# Fitting a nanobody to a helix-turn-helix regulator

An aspartate sits on a loop of the target, a helix-turn-helix transcriptional regulator from Desulfovibrionaceae, and pairs its charge with a lysine and an arginine of the starting nanobody. The rest of the site includes helical surfaces and a proline-rich stretch near the C-terminus.

The target reads: MARNKEGKQPLCPLEYGLDIFNGKWKTRIICLLGASGTLRYKEIRDNLDGLTDAVLAATLRDMVNDRIVDRRQYNEIPPRVEYSLSEKGASAHKILRSICCWAVRYCPLPEESLPPCKKVGGCPL

The starting nanobody reads: QLQLVESGGGLVQAGGSMRLSCAASRNIVVMTMGWHRQAPGKQRELVAKIYDTSTDYADSVKGRFTISRDNTKNTVYLQMNSLKVEDTAVYYCAAQKMFRPEPYWGQGTQVTVSS

Modelled complex:
């Protein structure tokens, strides 16, 4: 959430947390990286249908700036860039799994239609 | 762009064993991988699926078939033991991305079990 100096207000911790998960793509990227550990840019893109390069690049930049995602560049030819969850990002992933576990109880879709990550055990609720 | 290539099918005697392989052109770590089959004149049916280490099997193959994966080779396997004539079908590899309901399909490999 952008703030200017003159209009700065304290964020409620809940509102701060919800902003971390804001948008269609941030939560999905957290889930992909949480499941795989480390992915290259193309591997993230290939697993998110309908995501443009412009949106992915901007989203990853925001997530790096929020310290949710770690970006590593290796000085090879051609350069290798890898993405992974930070410690903060990994803790956010646990919150998303809890939301998923709660939501599956109320989701109107048949079990066979649910994403596989929601079908795997480990629900605290 | 995700390509799946099955191999390992062929002719086998009833009671025999066979292993199918499915090579993926992309990293499969975050995908649900599966095997389906279609006998002549029948609908395609799920045989087995695997996500991470969690597996699920059709009742007709439980105890006889084992699905496994090797993420370093981007490959999924179906070990088929105690084969029966009714297992005769074209076997298809399927890959489902985490957030995409429709799977990608391979071209299939024929399995024929003779009495």
């Amino acid at each position: 959430m952008a703030r200017n100096k003159e209009g700065k207000q304290p964020l409620c911790p809940l509102e701060y947390g919800l902003d971390i998960f804001n948008g269609k793509w941030k939560t999905r990227i957290i889930c992909l990286l949480g499941a795989s550990g480390t992915l290259r840019y193309k591997e993230i893109r290939d697993n998110l249908d309908g995501l443009t390069d412009a949106v992915l690049a901007a989203t990853l930049r925001d997530m790096v700036n929020d310290r949710i995602v770690d970006r590593r560049q290796y000085n090879e030819i051609p350069p290798r860039v890898e993405y992974s969850l930070s410690e903060k990002g990994a803790s956010a992933h646990k919150i998303l799994r809890s939301i998923c576990c709660w939501a599956v109880r109320y989701c109107p879709l048949p079990e066979e239609s649910l994403p596989p990550c929601k079908k795997v055990g480990g629900c605290p609720l | 762009q995700l390509q799946l290539v099955e191999s390992g099918g062929g002719l086998v005697q009833a009671g025999g064993s066979m292993r199918l392989s499915c090579a993926a052109s992309r990293n499969i770590v975050v995908m649900t991988m599966g095997w389906h089959r279609q006998a002549p004149g029948k609908q395609r049916e799920l045989v087995a699926k695997i996500y991470d280490t969690s597996t699920d099997y059709a009742d007709s193959v439980k105890g006889r078939f084992t699905i496994s994966r090797d993420n370093t080779k981007n490959t999924v396997y179906l070990q088929m033991n105690s084969l029966k004539v009714e297992d005769t079908a074209v076997y298809y590899c399927a890959a489902q991305k985490m957030f995409r309901p429709e799977p990608y399909w391979g071209q299939g490999t024929q399995v024929t079990v003779s009495s």

Numbering is sequential along each chain, not by an antibody scheme. All structures and binding effects here come from computation rather than measurement. Each mutant is built on the incumbent, the best design so far.

## CDR3 and the helix around the target's Cys31

The binder's Met31 grazes the target's Asn47, while Met98, in CDR3, rests on the target's Cys31 and Leu32. Met31Ile with Met98Phe would impair recognition. True?

True, predicted recognition suffers badly, and no reliable pose emerges. A rigid ring may not fit where flexible methionine does, though either mutation could be responsible.

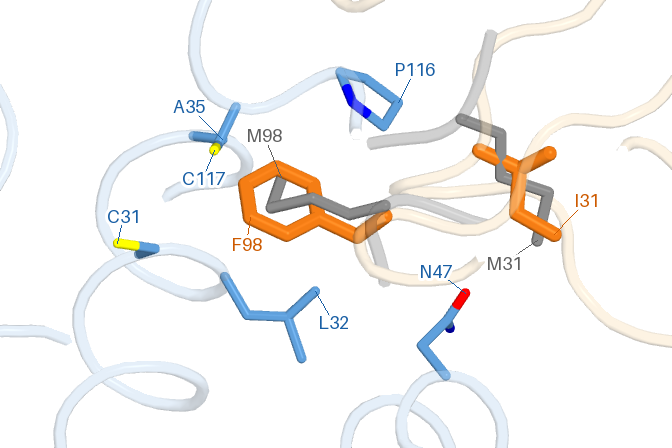
Met98Phe and Met31Ile near the target's Cys31, Leu32 and Asn47, with old side chains gray, new ones orange and target residues blue. The close-ups each come from a single predicted structure, whose polar contacts are dashed; a bond that most other predictions lack is treated as absent in the text.

Val29, in the binder's CDR1, touches the target's Ser36. Would Val29Trp, with Met98Val at the same helix, tighten or loosen the grip?

Loosen it greatly, in the prediction, leaving the binder's placement uncertain. Valine may lack methionine's reach, or tryptophan may be too bulky.

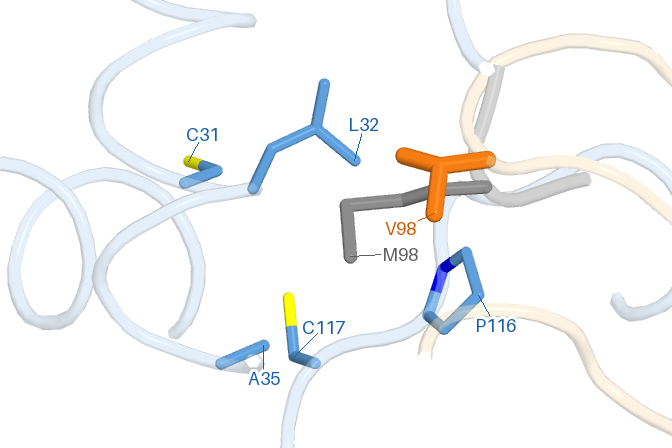
Met98Val beside the target's Cys31 and Leu32.

The binder's Phe99 lies against the target's Arg28, Leu32 and Leu48, whereas Asp56, in CDR2, has no lasting partner. What is the net effect of Asp56Ser with Phe99Tyr?

A large loss in predicted binding, with no dependable complex. Tyrosine's hydroxyl could be costly to bury among leucines, although that mutation is not tested alone.

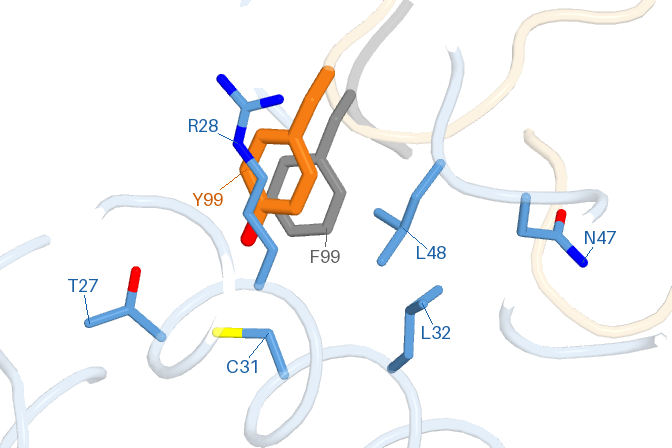
Phe99Tyr among the target's Arg28, Leu32 and Leu48.

Tyr51, in CDR2, covers the target's Pro116 and Val120. How does binding shift, if at all, with Tyr51Ala and Phe99Pro?

It is predicted to shift far downward, and the binder finds no clear position. Removing both rings probably strips away nonpolar contact, and proline may also distort CDR3.

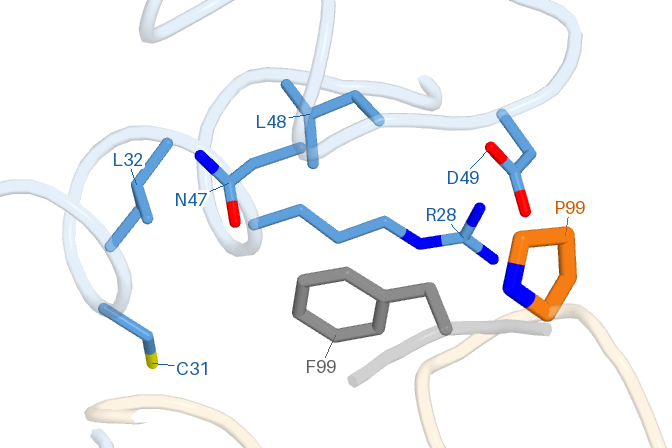
Phe99Pro facing the target's Arg28, Leu32 and Leu48.

## Between the target's Ser36 and Pro116

The binder's Thr32 only skims the target's Pro116, and its Val29 meets the target's Ser36. Val29Ile with Thr32Leu would impair recognition. True?

Not true; predicted recognition stays about steady, so the incumbent remains. Isoleucine keeps the Ser36 contact, and leucine reaches the target's Pro116 and Lys119. The binder's Lys49 and Gln96 also engage that stretch, but its Arg100 loses a salt bridge to the target's Asp49, perhaps offsetting the gains.

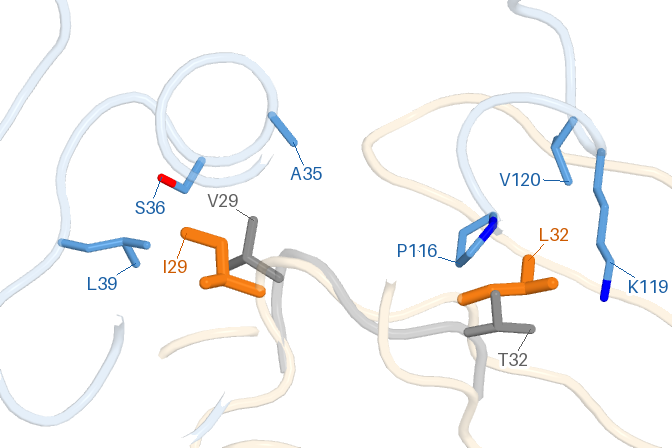
Val29Ile and Thr32Leu with the target's Ser36, Pro116 and Lys119.

Tyr51Phe takes the hydroxyl off the ring over the target's Pro116 and Val120, and Glu102Ser changes a CDR3 residue with no regular contact. Would they tighten or loosen the grip?

Neither, by the prediction, and the pair is dropped. The ring now meets the target's Ala35, apparently trading one nonpolar contact for another.

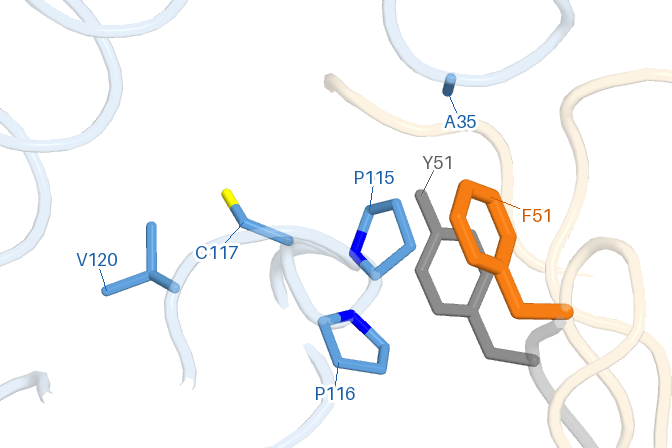
Tyr51Phe near the target's Ala35, Pro116 and Val120.

What is the net effect of Val29Phe with Thr32Glu, at the positions that touch the target's Ser36 and skim its Pro116?

Essentially none is predicted, and neither is kept. Phenylalanine adds the target's Leu39, while glutamate leans on its Pro116 and forms a salt bridge with its Lys119. That charge pair may barely repay the cost of shedding water.

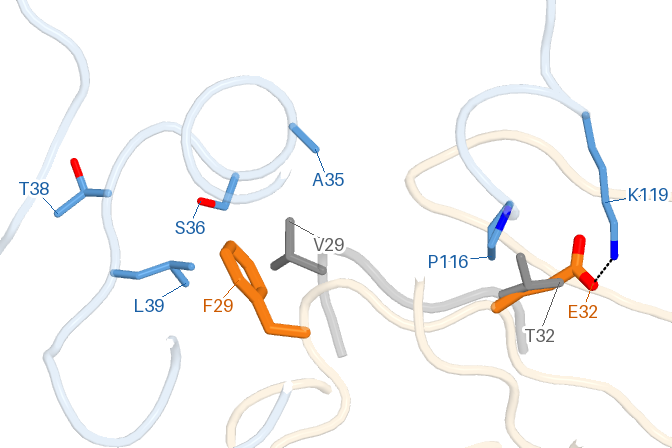
Val29Phe and Thr32Glu with the target's Ser36, Leu39, Pro116 and Lys119.

Tyr51Asp replaces the ring on the target's Pro116 and Val120, and Met98Gln the side chain on its Cys31 and Leu32. Can you tell how binding shifts?

Steeply downward, as computed, with no trustworthy pose. Glutamine is roughly methionine's length, so polarity against these greasy patches is a plausible cause.

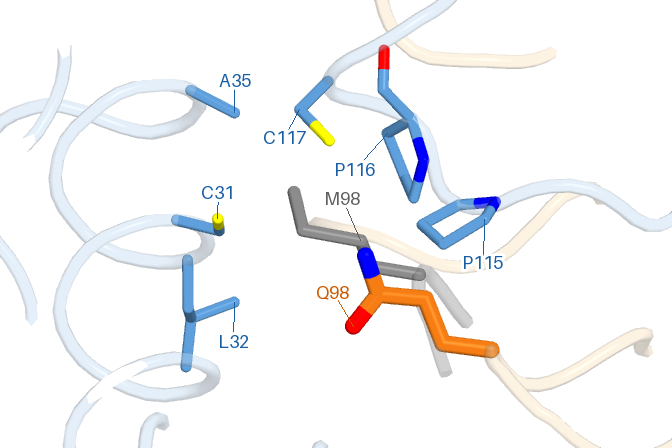
Met98Gln beside the target's Cys31, Leu32 and Cys117.

The binder's Val30 nestles against the target's Leu32, Ala35 and Ser36, while Asp52, in CDR2, holds nothing steadily. Val30Ala with Asp52Phe would impair recognition. True?

Not true; predicted recognition improves, and this mutant becomes the incumbent. The new phenylalanine takes over Ala35 and Ser36. The alanine sits against the target's Asn47 and hydrogen-bonds to it through its backbone, while the binder's Arg26 and Asn27 settle onto the target's Asp46. The mutations may cooperate, the smaller residue making room for the ring.

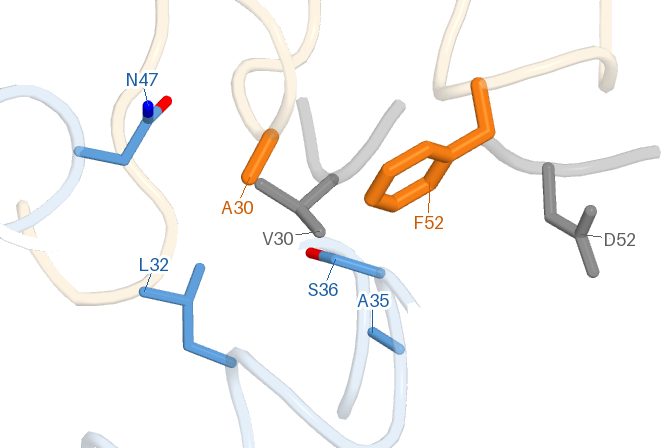
Val30Ala and Asp52Phe with the target's Leu32, Ala35, Ser36 and Asn47.

The binder's Thr32 and Pro101 merely brush the target's Pro116 and Ser113, respectively. Would Thr32Leu with Pro101Ser tighten or loosen the grip?

Tighten it, as modelled, and both carry forward. Leucine presses on Pro116 and serine stays in light contact, although the binder's Met98 leaves the target's Cys31. Thr32Leu brings no gain in its earlier pairing, so the changed background or a more flexible CDR3 may matter.

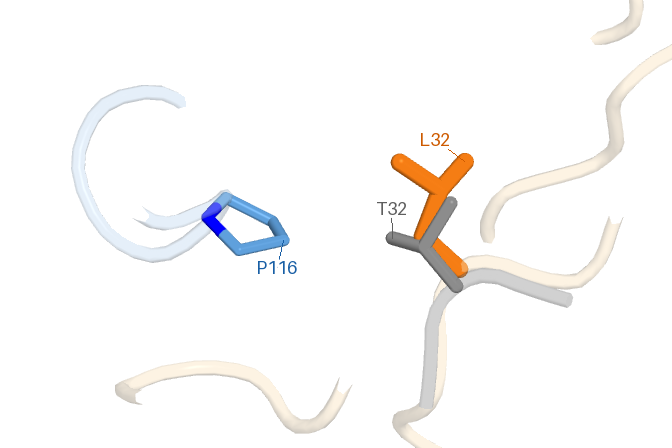
Thr32Leu next to the target's Pro116.

The binder's Phe52 covers the target's Ala35 and Ser36, and Gln96, in CDR3, lies on the target's Pro116. What is the net effect of Phe52Asp with Gln96Arg?

A large predicted loss. Arginine hydrogen-bonds to the target's backbone at Glu112, Ser113 and Leu114, but aspartate hardly reaches Ala35, and CDR1's contacts rearrange. The new bonds may not make up for the missing ring.

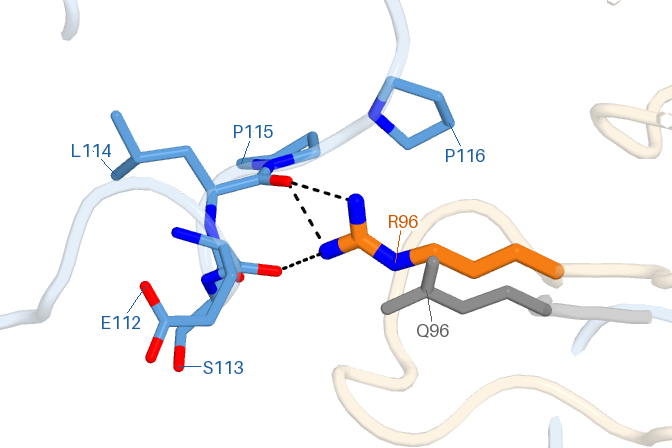
Gln96Arg along the target's Glu112 through Pro116.

## Along the target's Glu43 to Asp49 and neighboring patches

The binder's Phe99 now sits among the target's Arg28, Cys31, Leu48 and Cys117, and the binder's Leu32 on the target's Pro116. How does binding shift with Leu32Ser and Phe99Ser?

Sharply downward, in the prediction, with no convincing placement. Small, polar serines presumably leave both surfaces uncovered.

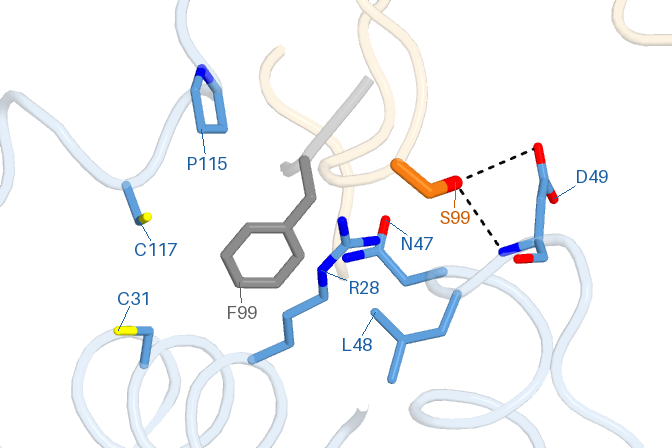
Phe99Ser among the target's Arg28, Cys31, Leu48 and Cys117.

In CDR1, Arg26 leans on the target's Asp46, and Asn27 hydrogen-bonds to the target's Glu43, Asp46 and Asn47. Arg26Ser with Asn27Gln would impair recognition. True?

True, predicted recognition is impaired. Serine still touches Asp46 and glutamine keeps the backbone bond there, but the bonds to Glu43 and Asn47 disappear. The longer side chain may carry its amide past those partners.

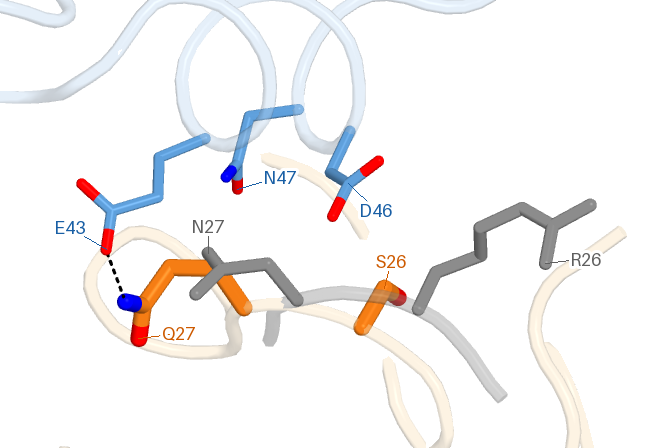
Asn27Gln and Arg26Ser facing the target's Glu43, Asp46 and Asn47.

The binder's Val29 now contacts the target's Leu39, and its Tyr51 the target's Pro116, Lys119 and Val120. Would Val29Ile with Tyr51Phe tighten or loosen the grip?

Neither is expected, and the incumbent stays. Both replacements keep the same partners, suggesting that the added methyl and missing hydroxyl matter little.

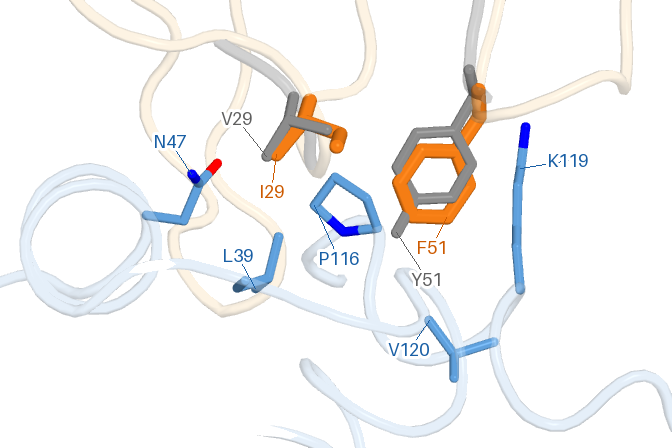
Tyr51Phe and Val29Ile with the target's Leu39, Pro116, Lys119 and Val120.

Lys97, in CDR3, forms a salt bridge with the target's Asp49 and a hydrogen bond to its Asp46 backbone. What is the net effect of Lys97Tyr with Tyr51Phe?

A gain in predicted binding, giving a new incumbent. Tyrosine spreads across the target's Asn47, Leu48 and Asp49, while phenylalanine keeps its Pro116 and Val120. Since Tyr51Phe appears neutral in other pairings, broad packing by the tyrosine is the likelier cause, though it is never tested alone.

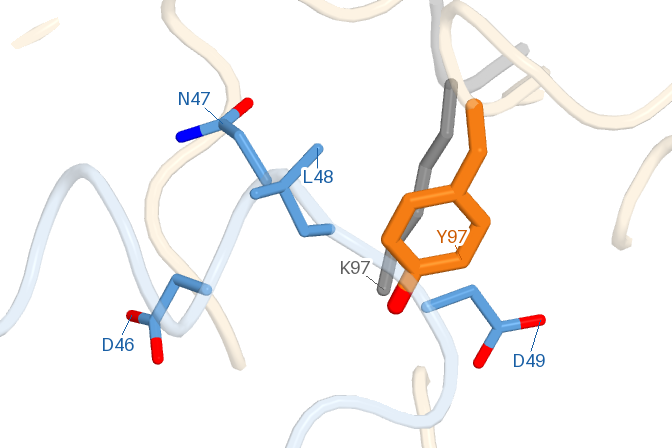
Lys97Tyr along the target's Asp46 through Asp49.

The binder's Arg100 pairs with the target's Asp49, and its Asn27 lies against the target's Glu43, Asp46 and Asn47. Can you tell how binding shifts with Asn27Glu and Arg100Phe?

Far downward, as computed, and the pose becomes uncertain. Glutamate probably repels its acidic neighbors, while phenylalanine cannot form the salt bridge.

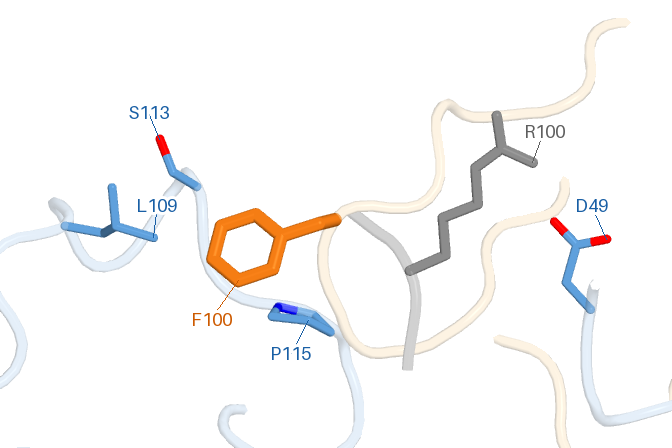
Arg100Phe, laid onto the incumbent's pose, near the target's Asp49, Ser113 and Pro115.

The binder's Met98 touches the target's Leu32 and Cys117, sharing a backbone hydrogen bond with the latter, and its Arg26 still rests on the target's Asp46. Arg26Lys with Met98Leu would impair recognition. True?

True, and the predicted loss is large. The binder shifts, leucine lands on the target's Pro115 and Leu125, and both the lysine and the binder's Asn27 let go of Asp46. Branched leucine may fit methionine's slot poorly, though the lysine could also contribute.

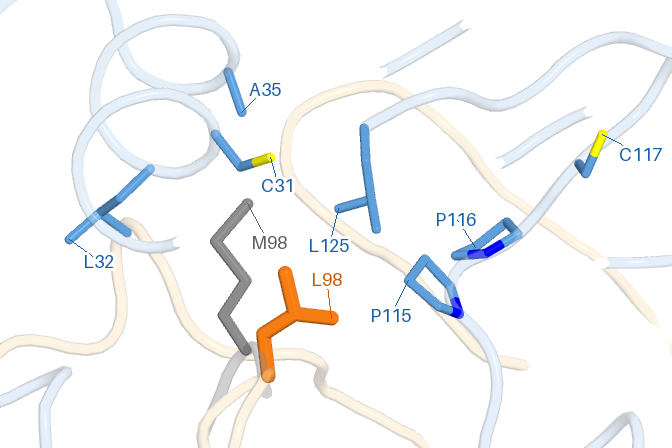
Met98Leu with the target's Leu32, Pro115, Cys117 and Leu125.

## The whole interface

The best design carries Val30Ala, Thr32Leu, Tyr51Phe, Asp52Phe, Lys97Tyr and Pro101Ser. It is predicted to bind far better than the start, with a confidently modelled interface.

Its sequence reads: QLQLVESGGGLVQAGGSMRLSCAASRNIVAMLMGWHRQAPGKQRELVAKIFFTSTDYADSVKGRFTISRDNTKNTVYLQMNSLKVEDTAVYYCAAQYMFRSEPYWGQGTQVTVSS

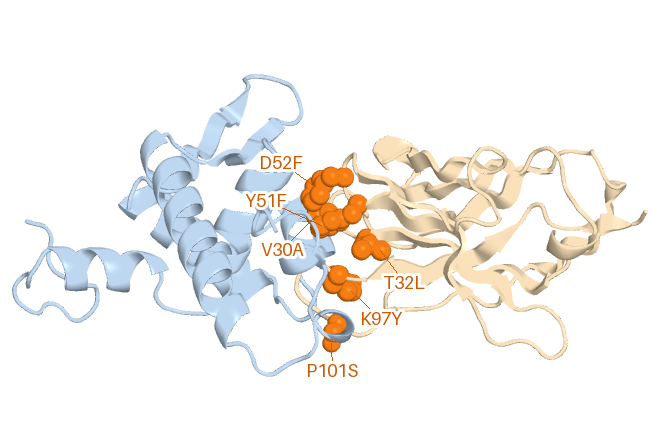
The final complex, with the target pale blue, the binder pale orange and side chains that differ from the start as orange spheres.

What does this target want from a binder? Because the mutations come in pairs, each preference is an inference. The predictions favor a nonpolar CDR3 tip, with flexible Met98 against the target's Leu32 and Cys117, and Phe99 beside its Cys31 and Leu48. Every mutant that alters either fares far worse. Flanking them, aromatic Tyr97 and positive Arg100 suit the target's Asp49 loop.

In CDR1, the predictions favor Arg26, the short amide of Asn27 and a small Ala30 along the target's Glu43 to Asn47. They also favor nonpolar cover, with the binder's Leu32 and Phe51 over the target's Pro116, and its Phe52 over the target's Ala35 and Ser36. Binder position 29 appears more tolerant. What they disfavor is negative charge facing the acidic helix, small or polar residues replacing the interface rings, and even conservative swaps at the CDR3 tip.